Interviewer: One isoleucine on a helix of our target, an HPt domain-containing protein from a Bacteroidota bacterium, meets several residues of the starting nanobody's CDR2.

The target is: MVVDKKKIDALIEELGENSFFELYNIFLEEVSVVVEGMRNGLMDNNIVAFQGWAHRGKTTAGTFGITNLSKQLDYYAHCKPNKINLEKAQKLVEECEKEFILAIDEINDYIRTNIQKY

The starting nanobody is: QVQLQESGGGLVQAGGSLRLSCAASGSIENYNIAGWYRQAPGKQREFVAISARKLTEYAGSVKGRFTISRDNAKNTVYLQMNSLEPEDTAVYYCNVKNIFDEYWGQGTQVTVSA

Predicted structure:
Amino acid sequence: MVVDKKKIDALIEELGENSFFELYNIFLEEVSVVVEGMRNGLMDNNIVAFQGWAHRGKTTAGTFGITNLSKQLDYYAHCKPNKINLEKAQKLVEECEKEFILAIDEINDYIRTNIQKY
Amino acid sequence: QVQLQESGGGLVQAGGSLRLSCAASGSIENYNIAGWYRQAPGKQREFVAISARKLTEYAGSVKGRFTISRDNAKNTVYLQMNSLEPEDTAVYYCNVKNIFDEYWGQGTQVTVSA
Repeated sequence: MVVDKKKIDALIEELGENSFFELYNIFLEEVSVVVEGMRNGLMDNNIVAFQGWAHRGKTTAGTFGITNLSKQLDYYAHCKPNKINLEKAQKLVEECEKEFILAIDEINDYIRTNIQKY
Repeated sequence: QVQLQESGGGLVQAGGSLRLSCAASGSIENYNIAGWYRQAPGKQREFVAISARKLTEYAGSVKGRFTISRDNAKNTVYLQMNSLEPEDTAVYYCNVKNIFDEYWGQGTQVTVSA
């Protein structure tokens, strides 16, 4: 379970359903762009680009209550470039892709099961 | 409602390949999740493969051998299965879902003989 459902509830209460669905659609496009950006940054040995995408991913994950992933991305986004181990960073990208998929599945199931609540 | 129909299952020898298709009766473009699951006799249904937009993930036992894909123009989800093993024998189910709806196919039998 990778999504803090209280943050999803808070988003829906604050935005209303229609605006939440619009933001969620943006999130769905964003997760692929972030993962591809980080992967390409590492493949190109462009650590600055990798960190920029990790920072964008931290914000994306945090917005939708993917708190543990957001903290991990925040670390990589702000640590000194010479502290980044390539093999560990590649494993982070793999874990990020996995956690975004799990989060989307969890959010879909949560909203669908609770739609009349809103 | 969308109806899903799996096809492409059957009997194959170990080491062989199969391509499963999951044809939808309507557009699947708005379903952000597509997945494949399987159930062997006497076991619970288990995860095989999932896609969310362009992202994909696989069960450890099939990673590197199976590939999920989709073709929105044909309203079809695929599972390419290579290097099949007898342990892959199961009924395979596809699904698609988003925040509004979840649909499952009826399943297709895959049998891998030694």

What surrounds that isoleucine?

Designer: Target I101 lies beside hydrophobic I104 and acidic D105 on a helical face gripped by all three CDRs. Every structure and binding effect here is a computational judgment, never a measurement. Numbering runs sequentially along each chain. Swaps are in the binder, the residues they touch are the target's, and each mutant builds on the reference, the best design so far.

Interviewer: In CDR3, N98 hydrogen-bonds to R112 through its backbone. Does N98Q weaken or strengthen predicted binding?

Designer: It weakens it greatly, leaving no reliable pose. A backbone bond doesn't explain that, though asparagine may help shape the loop.

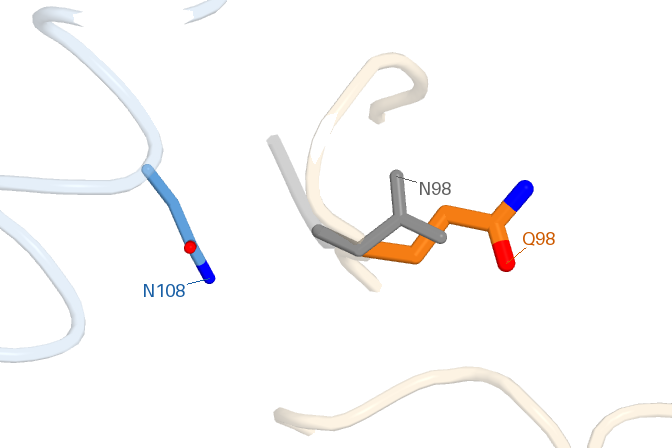
N98Q near target N108, with the old side chain gray, the new one orange and the target blue. Dashes in these pictures mark polar contacts in a single prediction; the discussion ignores those that don't recur across predictions.

Interviewer: CDR2's I50 touches I101, L55 nestles among V31, S32, V35, E97 and I101, and CDR3's K97 pairs with D105 and D109. Is modelled binding preserved, improved or reduced by I50L, L55M and K97Y?

Designer: Sharply reduced, with no dependable pose. I can't single out one swap.

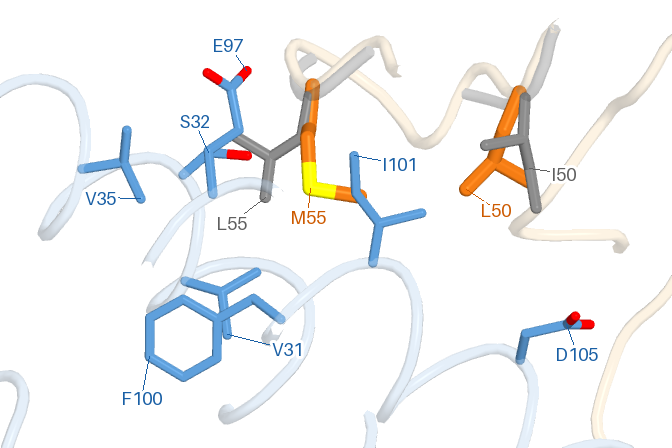
L55M and I50L overlaid on the reference pose, near target V35 and I101.

Interviewer: CDR3's I99 rests against F21, Y24, N108 and I111, while E102 pairs with R112. What's the predicted verdict on I99D with E102D?

Designer: Very unfavorable, and the placement becomes uncertain. Putting a charge against that largely hydrophobic patch is a plausible cost.

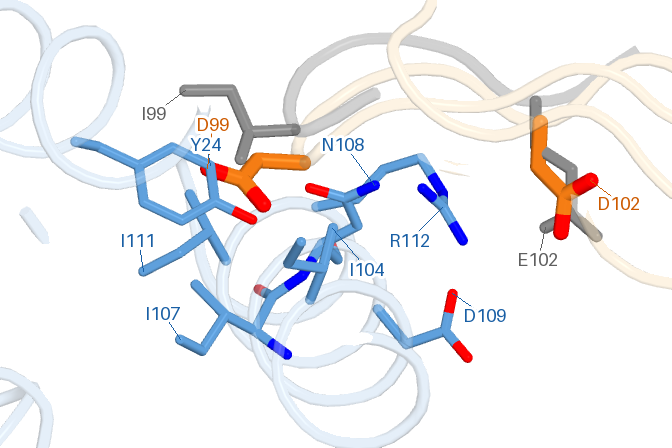
I99D and E102D overlaid on the reference pose, near target Y24, I111 and R112.

Interviewer: CDR1's I33 sits against I104 and D105. What would you expect from I33W?

Designer: Expect much weaker binding. No convincing complex emerges, perhaps because tryptophan is too bulky here.

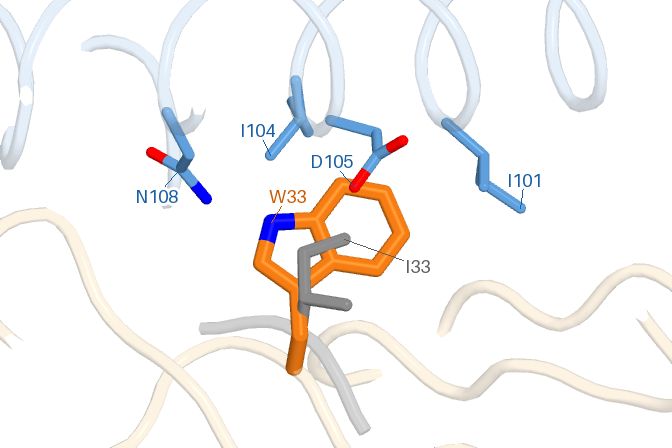
I33W beside target I104 and D105.

Interviewer: CDR2's R53 touches L28 and pairs with E29, I99 occupies its patch, and CDR3's D101 grazes R112. Do R53G, I99V and D101P weaken or strengthen the modelled association?

Designer: They weaken it severely, and the pose is unresolved. Lost side-chain contacts or altered loop flexibility could be responsible.

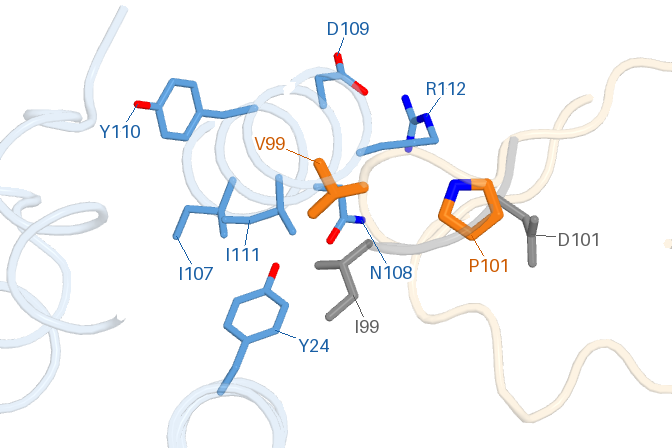
I99V and D101P overlaid on the reference pose, near target Y24 and R112.

Interviewer: Take I33, against I104, and R53, against L28 and E29. How does predicted binding fare with I33V and R53L?

Designer: It's roughly preserved, so the reference stays. Valine only brushes the target, and leucine keeps L28 without the salt bridge. That bridge appears dispensable here.

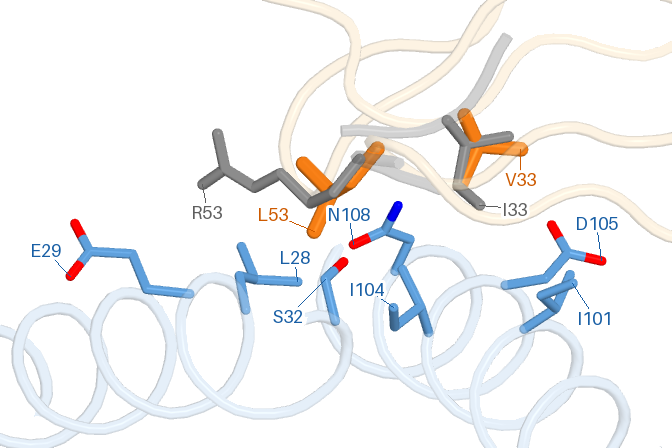
R53L and I33V near target L28, E29 and I104.

Interviewer: K97 bridges to D105 and D109 but lies close to positive R112. Your computed verdict on K97N?

Designer: Highly favorable, and this becomes the reference. Asparagine hydrogen-bonds to D105 and N108. A short, neutral side chain probably suits these mixed charges, keeping polar contacts without repelling R112.

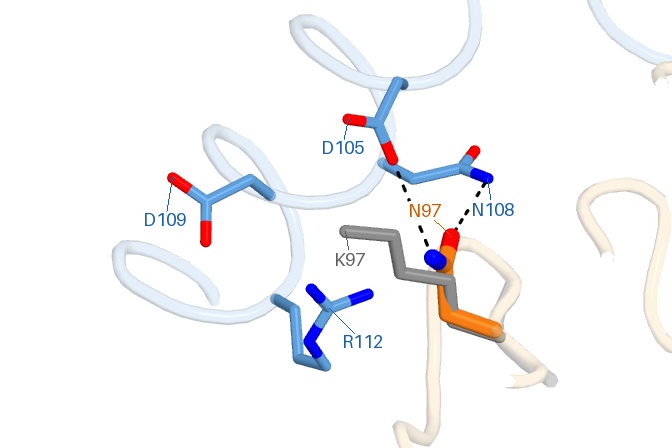
K97N among target D105, N108, D109 and R112.

Interviewer: I33 touches I104 and D105, I50 now touches I101 and D105, and I99 covers the F21 patch. What do you expect of I33M, I50K and I99P?

Designer: Expect stronger binding, so all three carry forward. Methionine also reaches I101, and lysine keeps I101 while forming a salt bridge with D105. Proline retains the patch and adds a backbone bond to R112, possibly steadying the loop. Their contributions can't be separated.

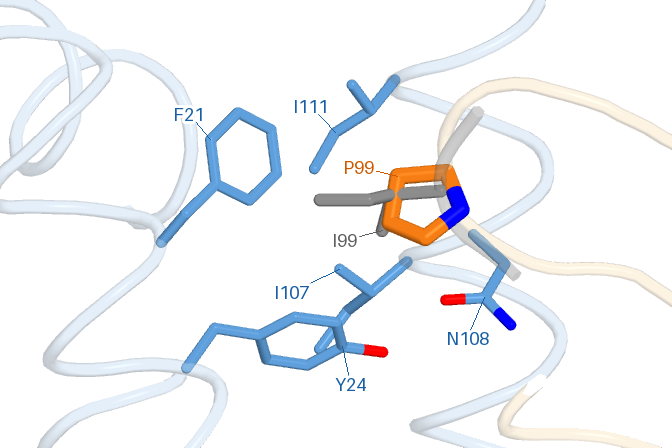
I99P against target F21, Y24, N108 and I111.

Interviewer: In CDR2, S51 skims I101, A52 contacts I101 and I104, and R53 holds L28 and E29. Do S51A, A52M and R53I strengthen or weaken predicted binding?

Designer: They weaken it substantially. Alanine has no steady contact, methionine keeps only I104, and isoleucine just brushes the target. Since R53L was tolerated earlier, crowding at 52 seems likelier than the missing charge.

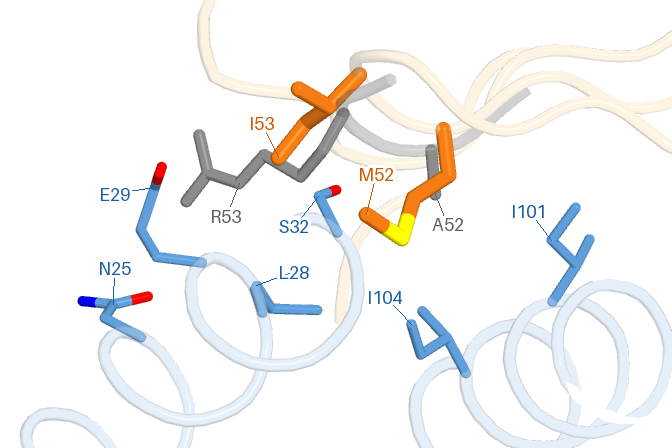
R53I and A52M near target L28, E29 and I104.

Interviewer: M33 spans I101, I104 and D105, and L55 fills its niche by V35. Is modelled binding improved, preserved or reduced with M33Y and L55Y?

Designer: Much reduced. Y55 adds hydrogen bonds to S32 and E36, but Y33 loses both isoleucines, and binder T56 loses its bond to E97. The rings may disrupt the close fit.

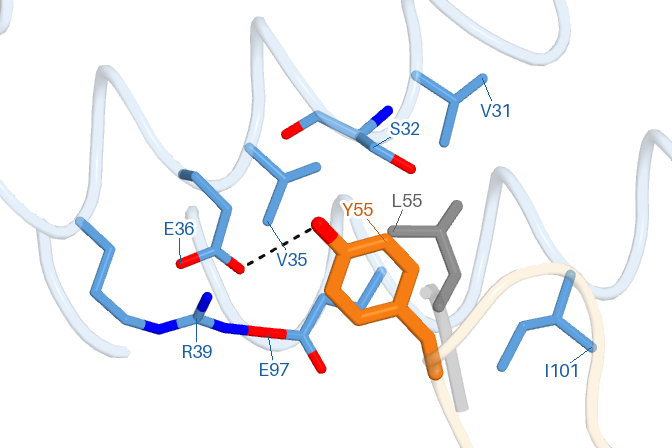
L55Y among target S32, V35, E36 and E97.

Interviewer: P99 lies on the F21 patch, and D101 grazes R112. What's the predicted verdict on P99V with D101P?

Designer: Strongly unfavorable. Both keep their contacts, though binder N97 loses its bond to D105. Moving the proline might distort CDR3.

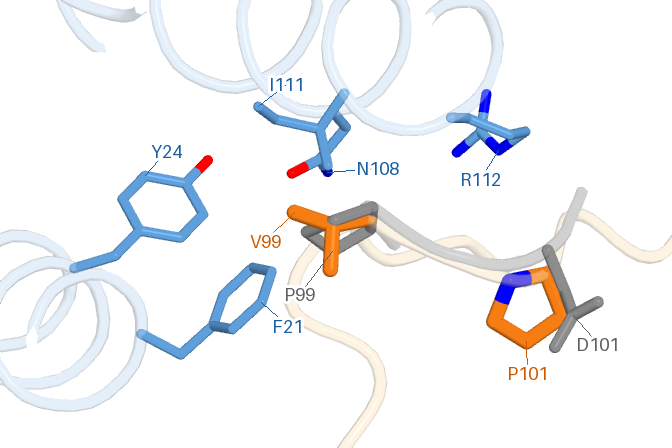
P99V and D101P near target F21, Y24 and R112.

Interviewer: L55 sits by V35 and E97, while the backbones of T56 and N98 bond to E97 and R112. What would you expect from L55E, T56N and N98D?

Designer: Expect far weaker binding, with no trustworthy pose. Glutamate between valines and an acid looks costly, although position 98 has already proved sensitive.

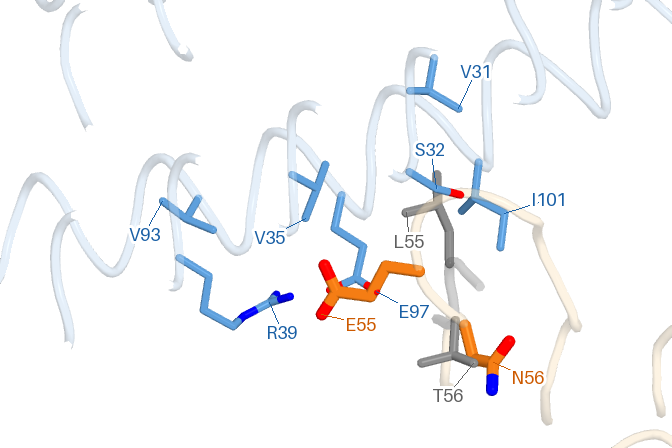
L55E and T56N overlaid on the reference pose, near target V35 and E97.

Interviewer: Does N98M alone, at that backbone link to R112, weaken or strengthen the computed association?

Designer: It weakens it considerably. The link survives, and binder N97 rearranges and even gains hydrogen bonds. Contacts don't explain the drop, which again hints at loop shape.

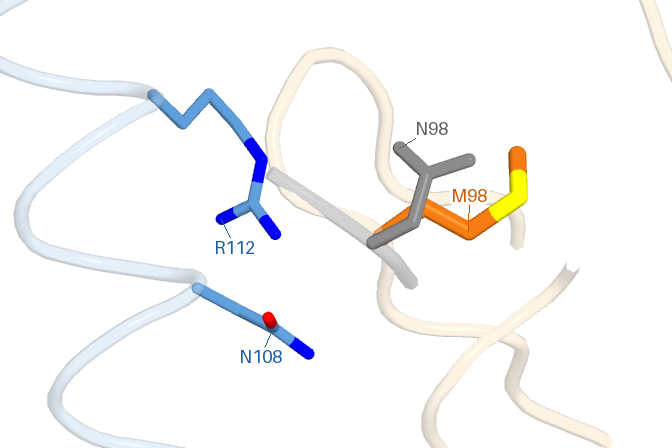
N98M near target N108 and R112.

Interviewer: The binder's F100, in CDR3, leans on F21. Is predicted binding preserved, improved or reduced after F100L?

Designer: About preserved, and the reference is unchanged. Leucine leaves F21 and lightly touches R112 and I115, suggesting the aromatic contact contributes little.

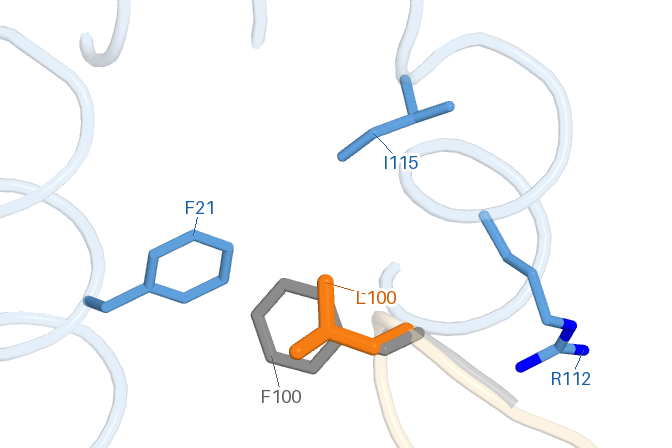
F100L near target F21, R112 and I115.

Interviewer: M33 covers I101 and I104, P99 the F21 patch, and D101 skims R112. The modelled verdict on M33F, P99G and D101E?

Designer: Heavily unfavorable. Phenylalanine keeps only D105, glycine only the backbone bond, and glutamate still just skims R112. Losing hydrophobic contact at both sites is the likely cause.

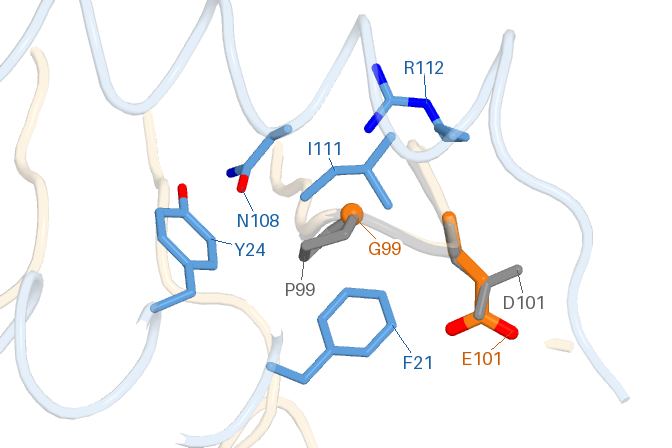
P99G and D101E near target F21, Y24 and R112.

Interviewer: In CDR2, K54's backbone bonds to S32, and E57 touches K98 and I101. What do you expect with K54R and E57Y?

Designer: Expect stronger binding, making this the reference. Arginine forms salt bridges with E29 and E36, tyrosine extends to L102, and the binder's framework K63 pairs with E94. Arginine's broad charged tip and tyrosine's ring plausibly both help.

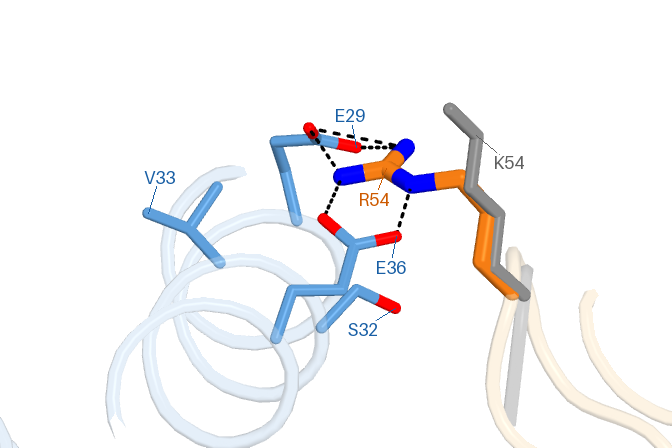
K54R beside target E29, S32 and E36.

Interviewer: K50 pairs with D105, R54 with E29 and E36, and Y57 covers K98, I101 and L102. Do K50I, R54K and Y57R weaken or strengthen predicted binding?

Designer: They weaken it greatly. Those salt bridges vanish, and R57 loses contact with K98, perhaps through repulsion. The lost charge pairing probably matters.

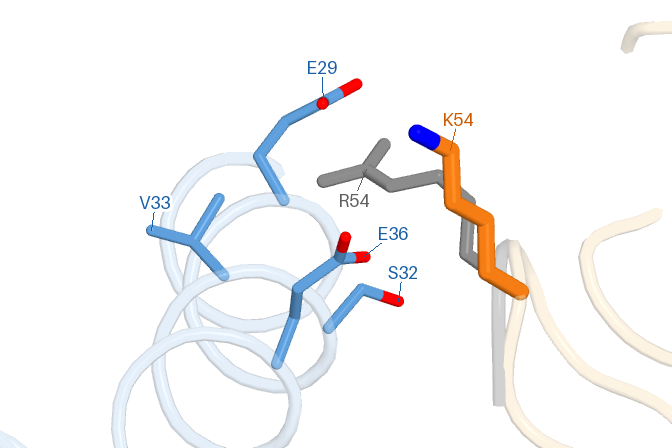
R54K beside target E29, S32 and E36.

Interviewer: A52 touches I104, Y57 lies over I101 and L102, and binder F100 meets F21. How does computed binding respond to A52K, Y57P and F100L?

Designer: It's greatly reduced. Lysine reaches L28, but binder N32 and R53 lose it, and R54 loses E29. Proline gives up L102, and leucine leaves F21. F100L alone was tolerated, so I suspect the CDR2 swaps.

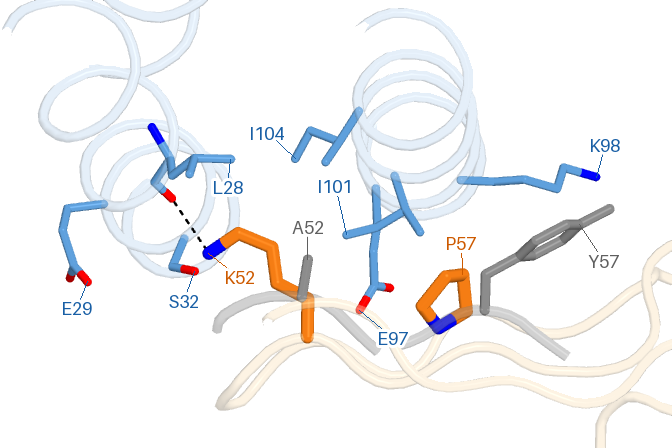
A52K and Y57P near target L28, K98, I101 and I104.

Interviewer: Which design comes out best?

Designer: The one carrying I33M, I50K, K54R, E57Y, K97N and I99P, with a confidently modelled interface and far stronger predicted binding than the start.

Its sequence is: QVQLQESGGGLVQAGGSLRLSCAASGSIENYNMAGWYRQAPGKQREFVAKSARRLTYYAGSVKGRFTISRDNAKNTVYLQMNSLEPEDTAVYYCNVNNPFDEYWGQGTQVTVSA

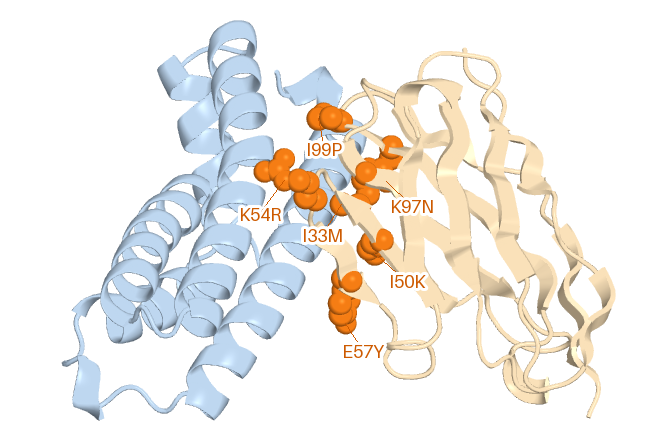
The final complex, with the target pale blue, the binder pale orange and changed side chains as orange spheres.

Interviewer: What does this target want from a binder?

Designer: The predictions favor hydrophobic cover for its I101, L102 and I104, from flexible methionine at binder position 33, small alanine at 52 and tyrosine at 57. Leucine at 55 suits the niche by V31 and V35, and proline at 99 suits the F21 and Y24 patch. The target's acids favor lysine at 50 for D105 and arginine at 54 for E29 and E36. Near R112, neutral asparagine at 97 gives the clearest single gain.

They also favor keeping asparagine at 98, while positions 53 and 100 tolerate leucine. Avoid aromatic rings at 33 and, less certainly because those swaps came in groups, long side chains at 52, acids at 55 or 99, and proline at 101.